The starting design is a nanobody against a 4Fe-4S binding domain protein from Bacillota. It lies along a target helix, with CDR3 reaching toward a neighboring loop.

Target sequence: MGQYFNVKKNFGFGCMRLPLKGKDIDYENFSKMVDVFLENGFNYFDTAHGYMDGKSELALKKCLTTRYPRDQYVLTDKLSTHHFNRQEEIRPLLESQLQACGVEYFDFYLMHAQDKNIFDD

Starting nanobody: QVQLVESGGGLVQAGGSLRLSCAASGSTFSTLTMGWYRQAPGKQRDFLAVITGGGRTRYADSVKGRFTISRDNAKNTAYLQMNSLKVEDTAVYYCAAVKRDPTLTLYWGQGTQVTVSS

In silico complex, binder last:
Amino acid sequence: MGQYFNVKKNFGFGCMRLPLKGKDIDYENFSKMVDVFLENGFNYFDTAHGYMDGKSELALKKCLTTRYPRDQYVLTDKLSTHHFNRQEEIRPLLESQLQACGVEYFDFYLMHAQDKNIFDD
Amino acid sequence: QVQLVESGGGLVQAGGSLRLSCAASGSTFSTLTMGWYRQAPGKQRDFLAVITGGGRTRYADSVKGRFTISRDNAKNTAYLQMNSLKVEDTAVYYCAAVKRDPTLTLYWGQGTQVTVSS
């Protein structure tokens, strides 16, 4: 059972490997998977910019965040520290990821560099 | 590759106003997230403001209410309007851009000097 930030049940949707149609994401199939996931009472989604060369974040906008109210899901995004040299450089990167995902905030935003920099939105 | 060229810096008296411009090329401008930073002598580079392709803005507390970031997608240009300038605003001002290609890449301009005299 998920016990943090409205997470329902113990499972999340990892968006690292989305269904493909040729070289592109199969948006129709992914949308159906999102629908089934939410209908079955799950609500946690996890992405990163590095997932599918940035396409995972964009697919979430198309298949989840423009189709469901923001309070119906919990969204985690991540940023590898090789994208910046100093903490003050993070804000533009974060804002780019927020726009790509089509949300105004992430419930969790994780920094992946030696597993040191974990931020809560 | 994204190229950024700042302009509009110069000498201005305290209390005055100045508008910086950042012309971008090498990518579709409307998809870029644009930002402004500054670096005062002997200090680290500080975040000032960001504007997304969709127009959402964020500001550092130190400039909120005095500085306004904007963009003109038809001219491939981002702006920083600086009002009520203080001597402490003296710095080199840098434009920054985030490009969403298969990698998430942050680009920098060469900077423009702003000097605020008392």

Numbering is sequential along each chain, not an antibody scheme. Binder T33, Y37, F47, V50 and V98 surround target P92, CDR2 meets target E95 and Q99, and CDR3 touches target H49, D53 and E57. All structures and binding effects here are computed, not measured.

## Mutant 1: T52L, R58Y

T52L with R58Y is computed to be strongly unfavorable. In the starting design, binder T52 hydrogen-bonds to target Q99 and binder R58 forms a salt bridge with target E95. Losing that hydroxyl and charge may matter, but the mutant cannot be placed reliably.

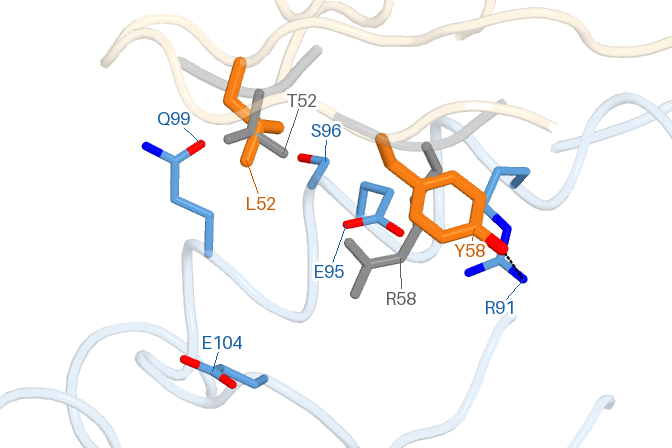
R58Y and T52L, with old side chains gray, new ones orange, and target R91, E95 and Q99 blue. Only one of the repeated predictions is pictured each time, with dashes for its possible hydrogen bonds; the text goes by what most predictions agree on, which may be fewer bonds.

## Mutant 2: G53S, P102G

G53S plus P102G leaves predicted affinity about the same. Binder S53 loses glycine's backbone hydrogen bond to target Q99, and G102 only grazes target D53. New contacts from binder T52 and R56 may compensate. The starting design remains the current lead.

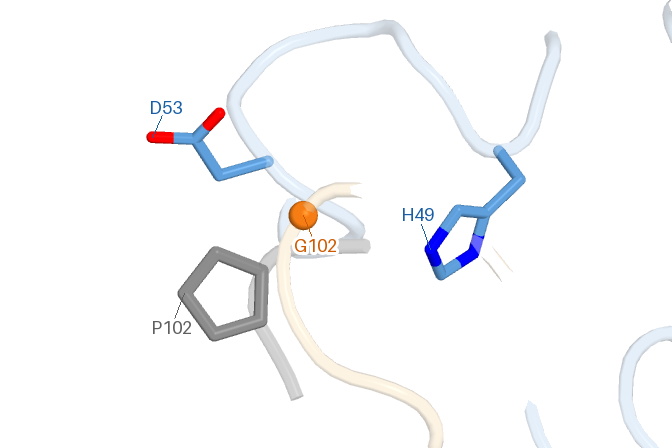
P102G beside target H49 and D53.

## Mutant 3: T52L, T103Q

With T52L and T103Q, computed binding goes down sharply, and no dependable pose emerges. Binder T103 originally just brushes target H49, whereas T52 engages target E95 and Q99. Suspicion falls on the recurring leucine, though it is not tested alone.

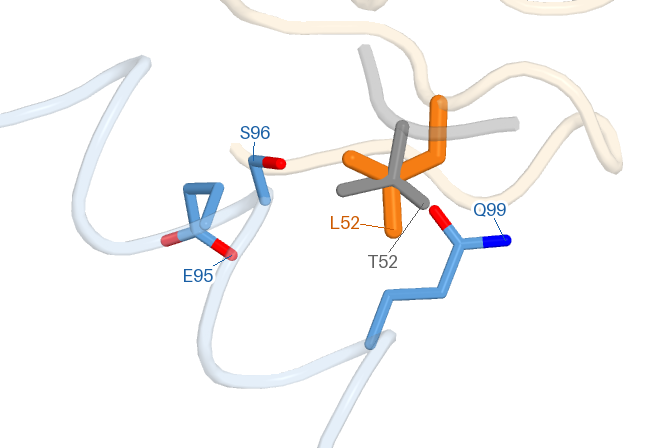
T52L near target E95, S96 and Q99.

## Mutant 4: T33Y, R100M

Combine T33Y with R100M and predicted affinity decreases greatly. Binder R100 hydrogen-bonds to target H49 and the target G54 backbone and pairs with target E57, polar work that methionine cannot match. Tyrosine may also crowd target P92, although the mutant's placement is uncertain.

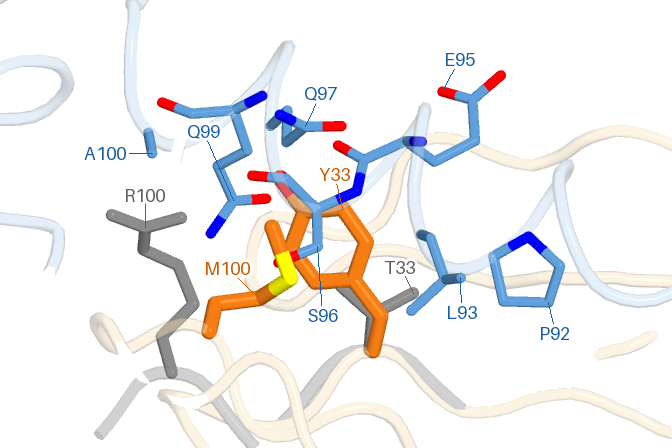
R100M and T33Y overlaid on the earlier pose, near target P92, S96 and A100.

## Mutant 5: G54D, P102R

G54D with P102R is computed to be favorable. Binder R102 keeps proline's contact with target D53 and adds a salt bridge, a plausible source of the gain. Binder D54 rests against target Q99, which loses its hydrogen bonds to binder positions 52 and 54, while the binder T103 backbone gains one to target H49. Both substitutions carry forward into the current lead.

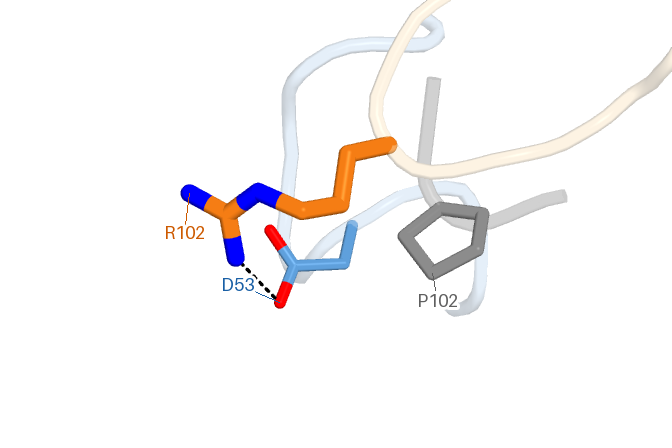
P102R beside target D53.

## Mutant 6: T52I, R100N

T52I and R100N send computed binding down steeply, leaving no trustworthy pose. Asparagine is neutral and probably too short to reproduce arginine's links to target H49, G54 and E57. Isoleucine adds bulk where binder T52 meets target E95 and Q99.

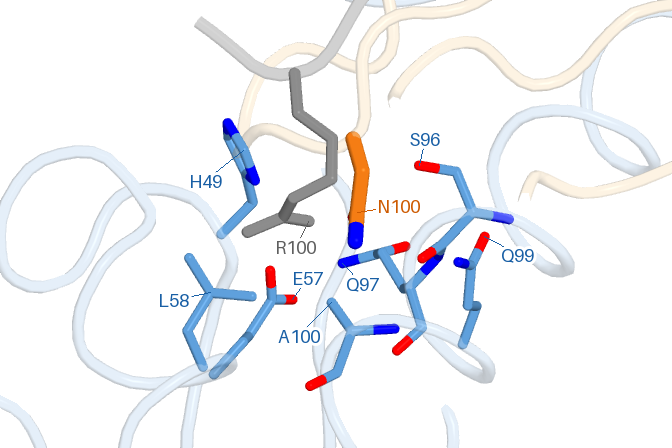
R100N overlaid on the earlier pose, near target H49, E57 and A100.

## Mutant 7: R56S, L106P

For R56S with L106P, predicted affinity decreases sharply. Serine loses binder R56's hydrogen bond to the target V103 backbone. Binder P106 still touches target E89 and adds L93, but the nanobody shifts, separating binder Y37 from target E88 and binder T33 from target P92. Proline's backbone constraint could contribute to that shift.

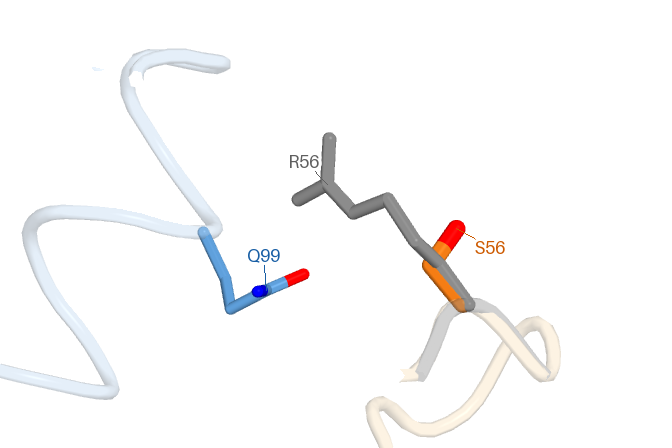
R56S near target Q99, with the old binder overlaid on the new pose.

## Mutant 8: D54T, R102T

D54T plus R102T is computed to be very unfavorable. Binder T54 and T52 gain hydrogen bonds to target Q99, but T102 touches target D53 without a salt bridge, and binder R56 releases the target V103 backbone. The extra hydrogen bonds apparently do not offset the losses.

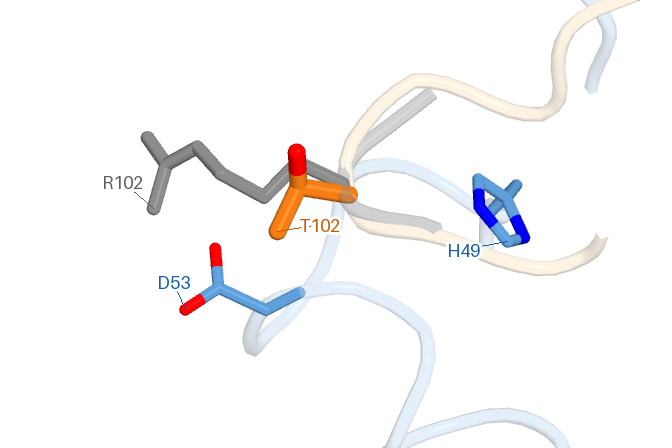
R102T beside target H49 and D53.

## Mutant 9: G53E, L104R

After G53E and L104R, computed binding goes down heavily, with no reliable placement. Binder L104 normally nestles among target H49, H83, L93 and Q97, where a long, charged arginine probably fits poorly. Glutamate might also disturb binder G53's backbone hydrogen bond to target Q99.

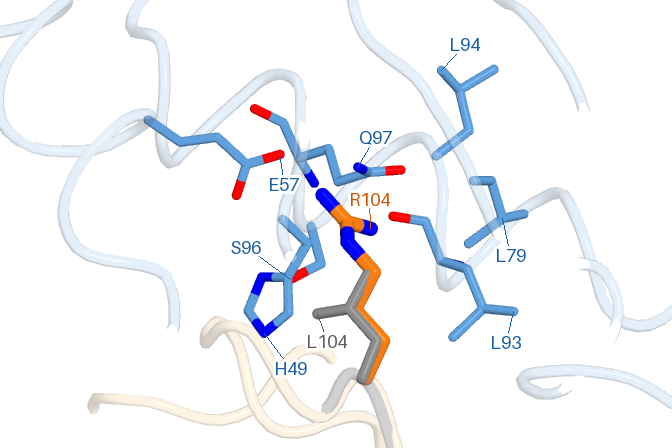
L104R overlaid on the earlier pose, among target H49, L79, L93 and Q97.

## Mutant 10: T33L, R100T

T33L with R100T greatly decreases predicted affinity. Threonine probably cannot span the distance that binder R100 covers to target G54 and E57, and leucine enlarges the side chain facing target P92. The pose is too uncertain to check either idea.

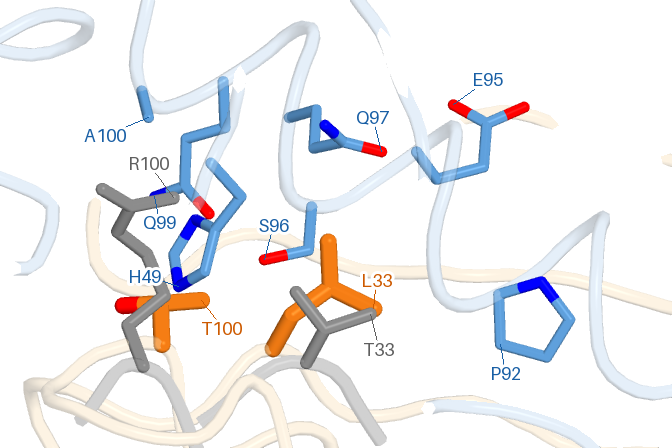
R100T and T33L near target H49, P92 and A100.

## Mutant 11: R100Y, R102K

With R100Y and R102K, predicted affinity increases. Binder Y100 keeps the hydrogen bond to the target G54 backbone and replaces the E57 salt bridge with a hydrogen bond. It also adds target L58 and S96 to the packing against H49 and A100, so a ring with a polar tip seems well suited here.

Binder K102 still touches target D53, without the salt bridge, and its backbone bonds to target H49. The binder T103 backbone gains a bond to target H83. Neither substitution can claim sole credit, and both join the current lead.

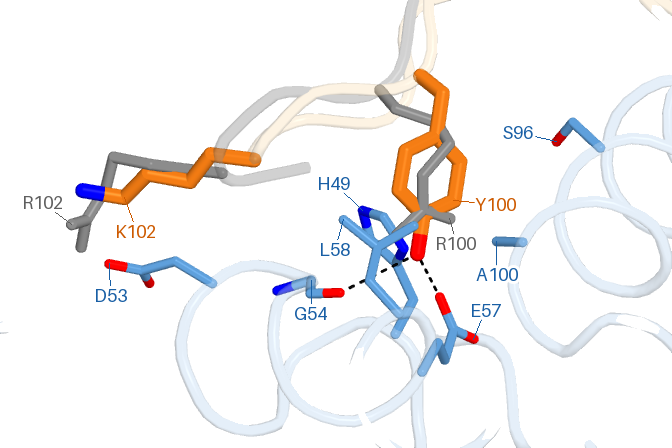
R100Y and R102K among target H49, D53, G54, E57 and L58.

## Mutant 12: R56H, V98Y

R56H with V98Y is computed to be strongly unfavorable and yields no convincing pose. Histidine is unlikely to preserve binder R56's salt bridge with target E95, and tyrosine may be too large where binder V98 meets target P92 and L93.

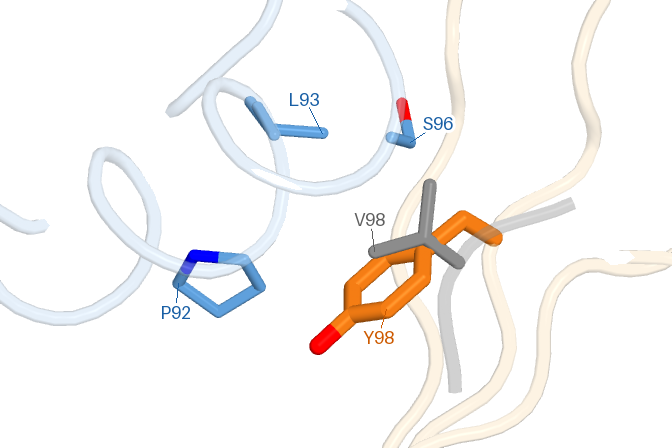
V98Y near target P92, L93 and S96.

## Mutant 13: T52A, R58N

T52A and R58N leave computed binding essentially unchanged. Both binder positions let go of target E95, with A52 skimming target Q99 and N58 resting on target R91. Removing repulsion between binder R58 and target R91 may balance the lost salt bridge. Neither substitution is kept.

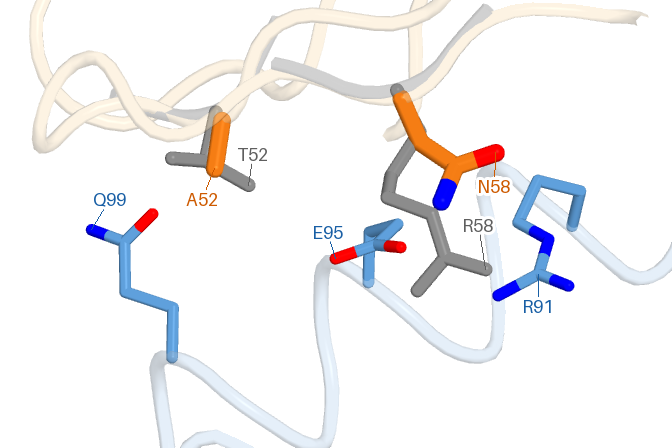
R58N and T52A near target R91, E95 and Q99.

## Mutant 14: K102N, L104H

Under K102N and L104H, predicted affinity decreases steeply. Binder N102 loses the backbone bond to target H49 and most contact with target D53. Binder H104 retains leucine's neighbors and adds a backbone bond to target H83, so its contacts show no obvious penalty, though burying a more polar group could be costly.

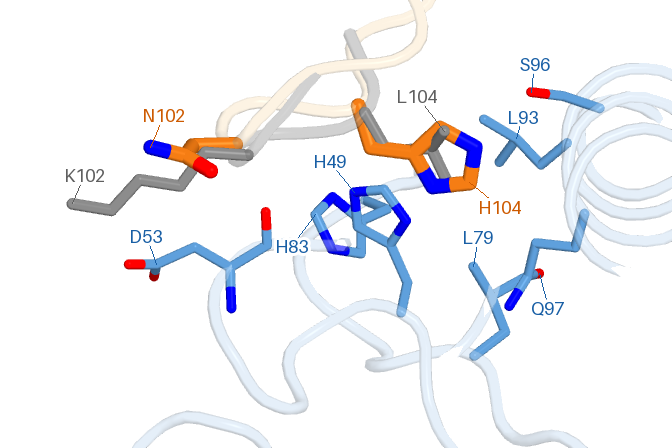
L104H and K102N near target H49, D53, H83 and L93.

## Mutant 15: T103Y, L104G

T103Y plus L104G drives computed binding far down. Binder Y103 preserves the backbone bond to target H83, but G104 loses nearly all of leucine's packing against target H49, H83, L93 and Q97. The vacated space is the likelier cause.

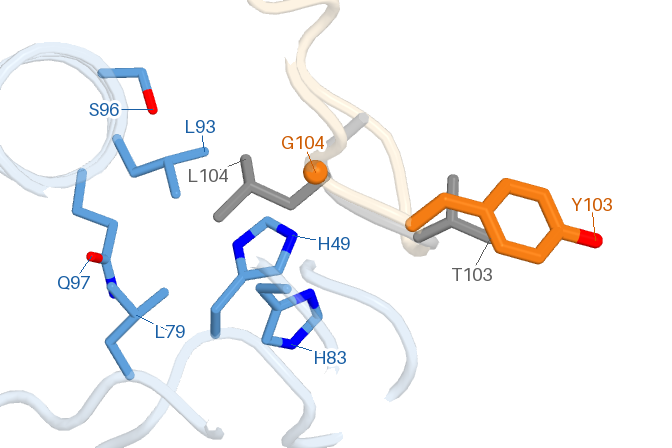
L104G and T103Y near target H49, H83, L93 and Q97.

## Mutant 16: T33V, T103G

T33V with T103G is computed to be roughly neutral. Binder V33 keeps target P92 and adds E95 and S96, while binder T52 and D54 lose contacts. Binder G103 still bonds to target H83, suggesting that the backbone does the work there. The current lead stands.

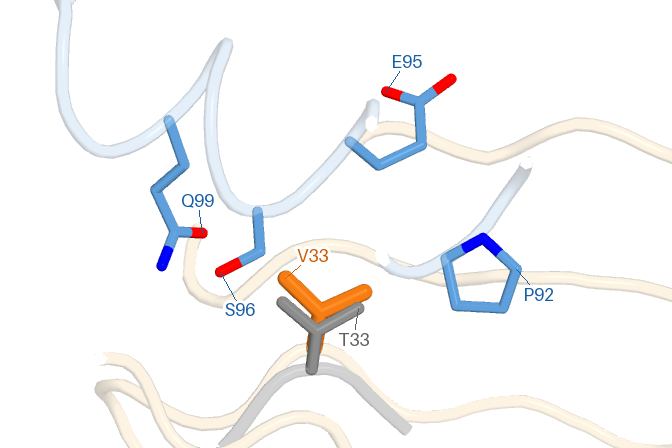
T33V near target P92, E95 and S96.

## What the predictions favor

The best design is mutant 11, carrying G54D, R100Y and P102K relative to the start. Its predicted binding is far better, with moderate confidence in the modelled interface.

Final nanobody: QVQLVESGGGLVQAGGSLRLSCAASGSTFSTLTMGWYRQAPGKQRDFLAVITGDGRTRYADSVKGRFTISRDNAKNTAYLQMNSLKVEDTAVYYCAAVKYDKTLTLYWGQGTQVTVSS

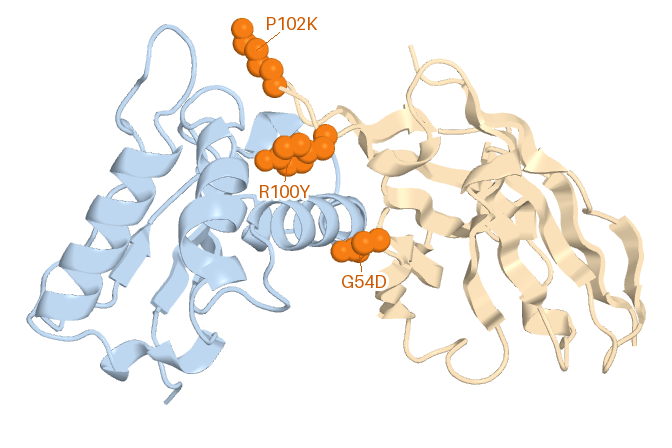
The final complex, with the target pale blue, the binder pale orange and side chains that differ from the start as orange spheres.

In CDR3, the predictions favor a long side chain with a polar tip at 100, such as tyrosine or arginine, reaching target G54 and E57. They also favor arginine or lysine at 102 beside target D53, and leucine at 104 against target H49, H83, L93 and Q97. Binder position 103 appears to need mainly its backbone.

Along the helix, they favor compact binder residues at 33, 52 and 98, with arginine at 56 near target E95, while the charge at 58 seems dispensable. Framework Y37, F47 and W108 cover target E88, E89, R91 and P92, but are never varied.

Because all substitutions come in pairs, the warnings are inferences: avoid bulk at binder 33, 52 and 98, short or nonpolar residues at 100, glycine or polar residues at 104, and proline at 106.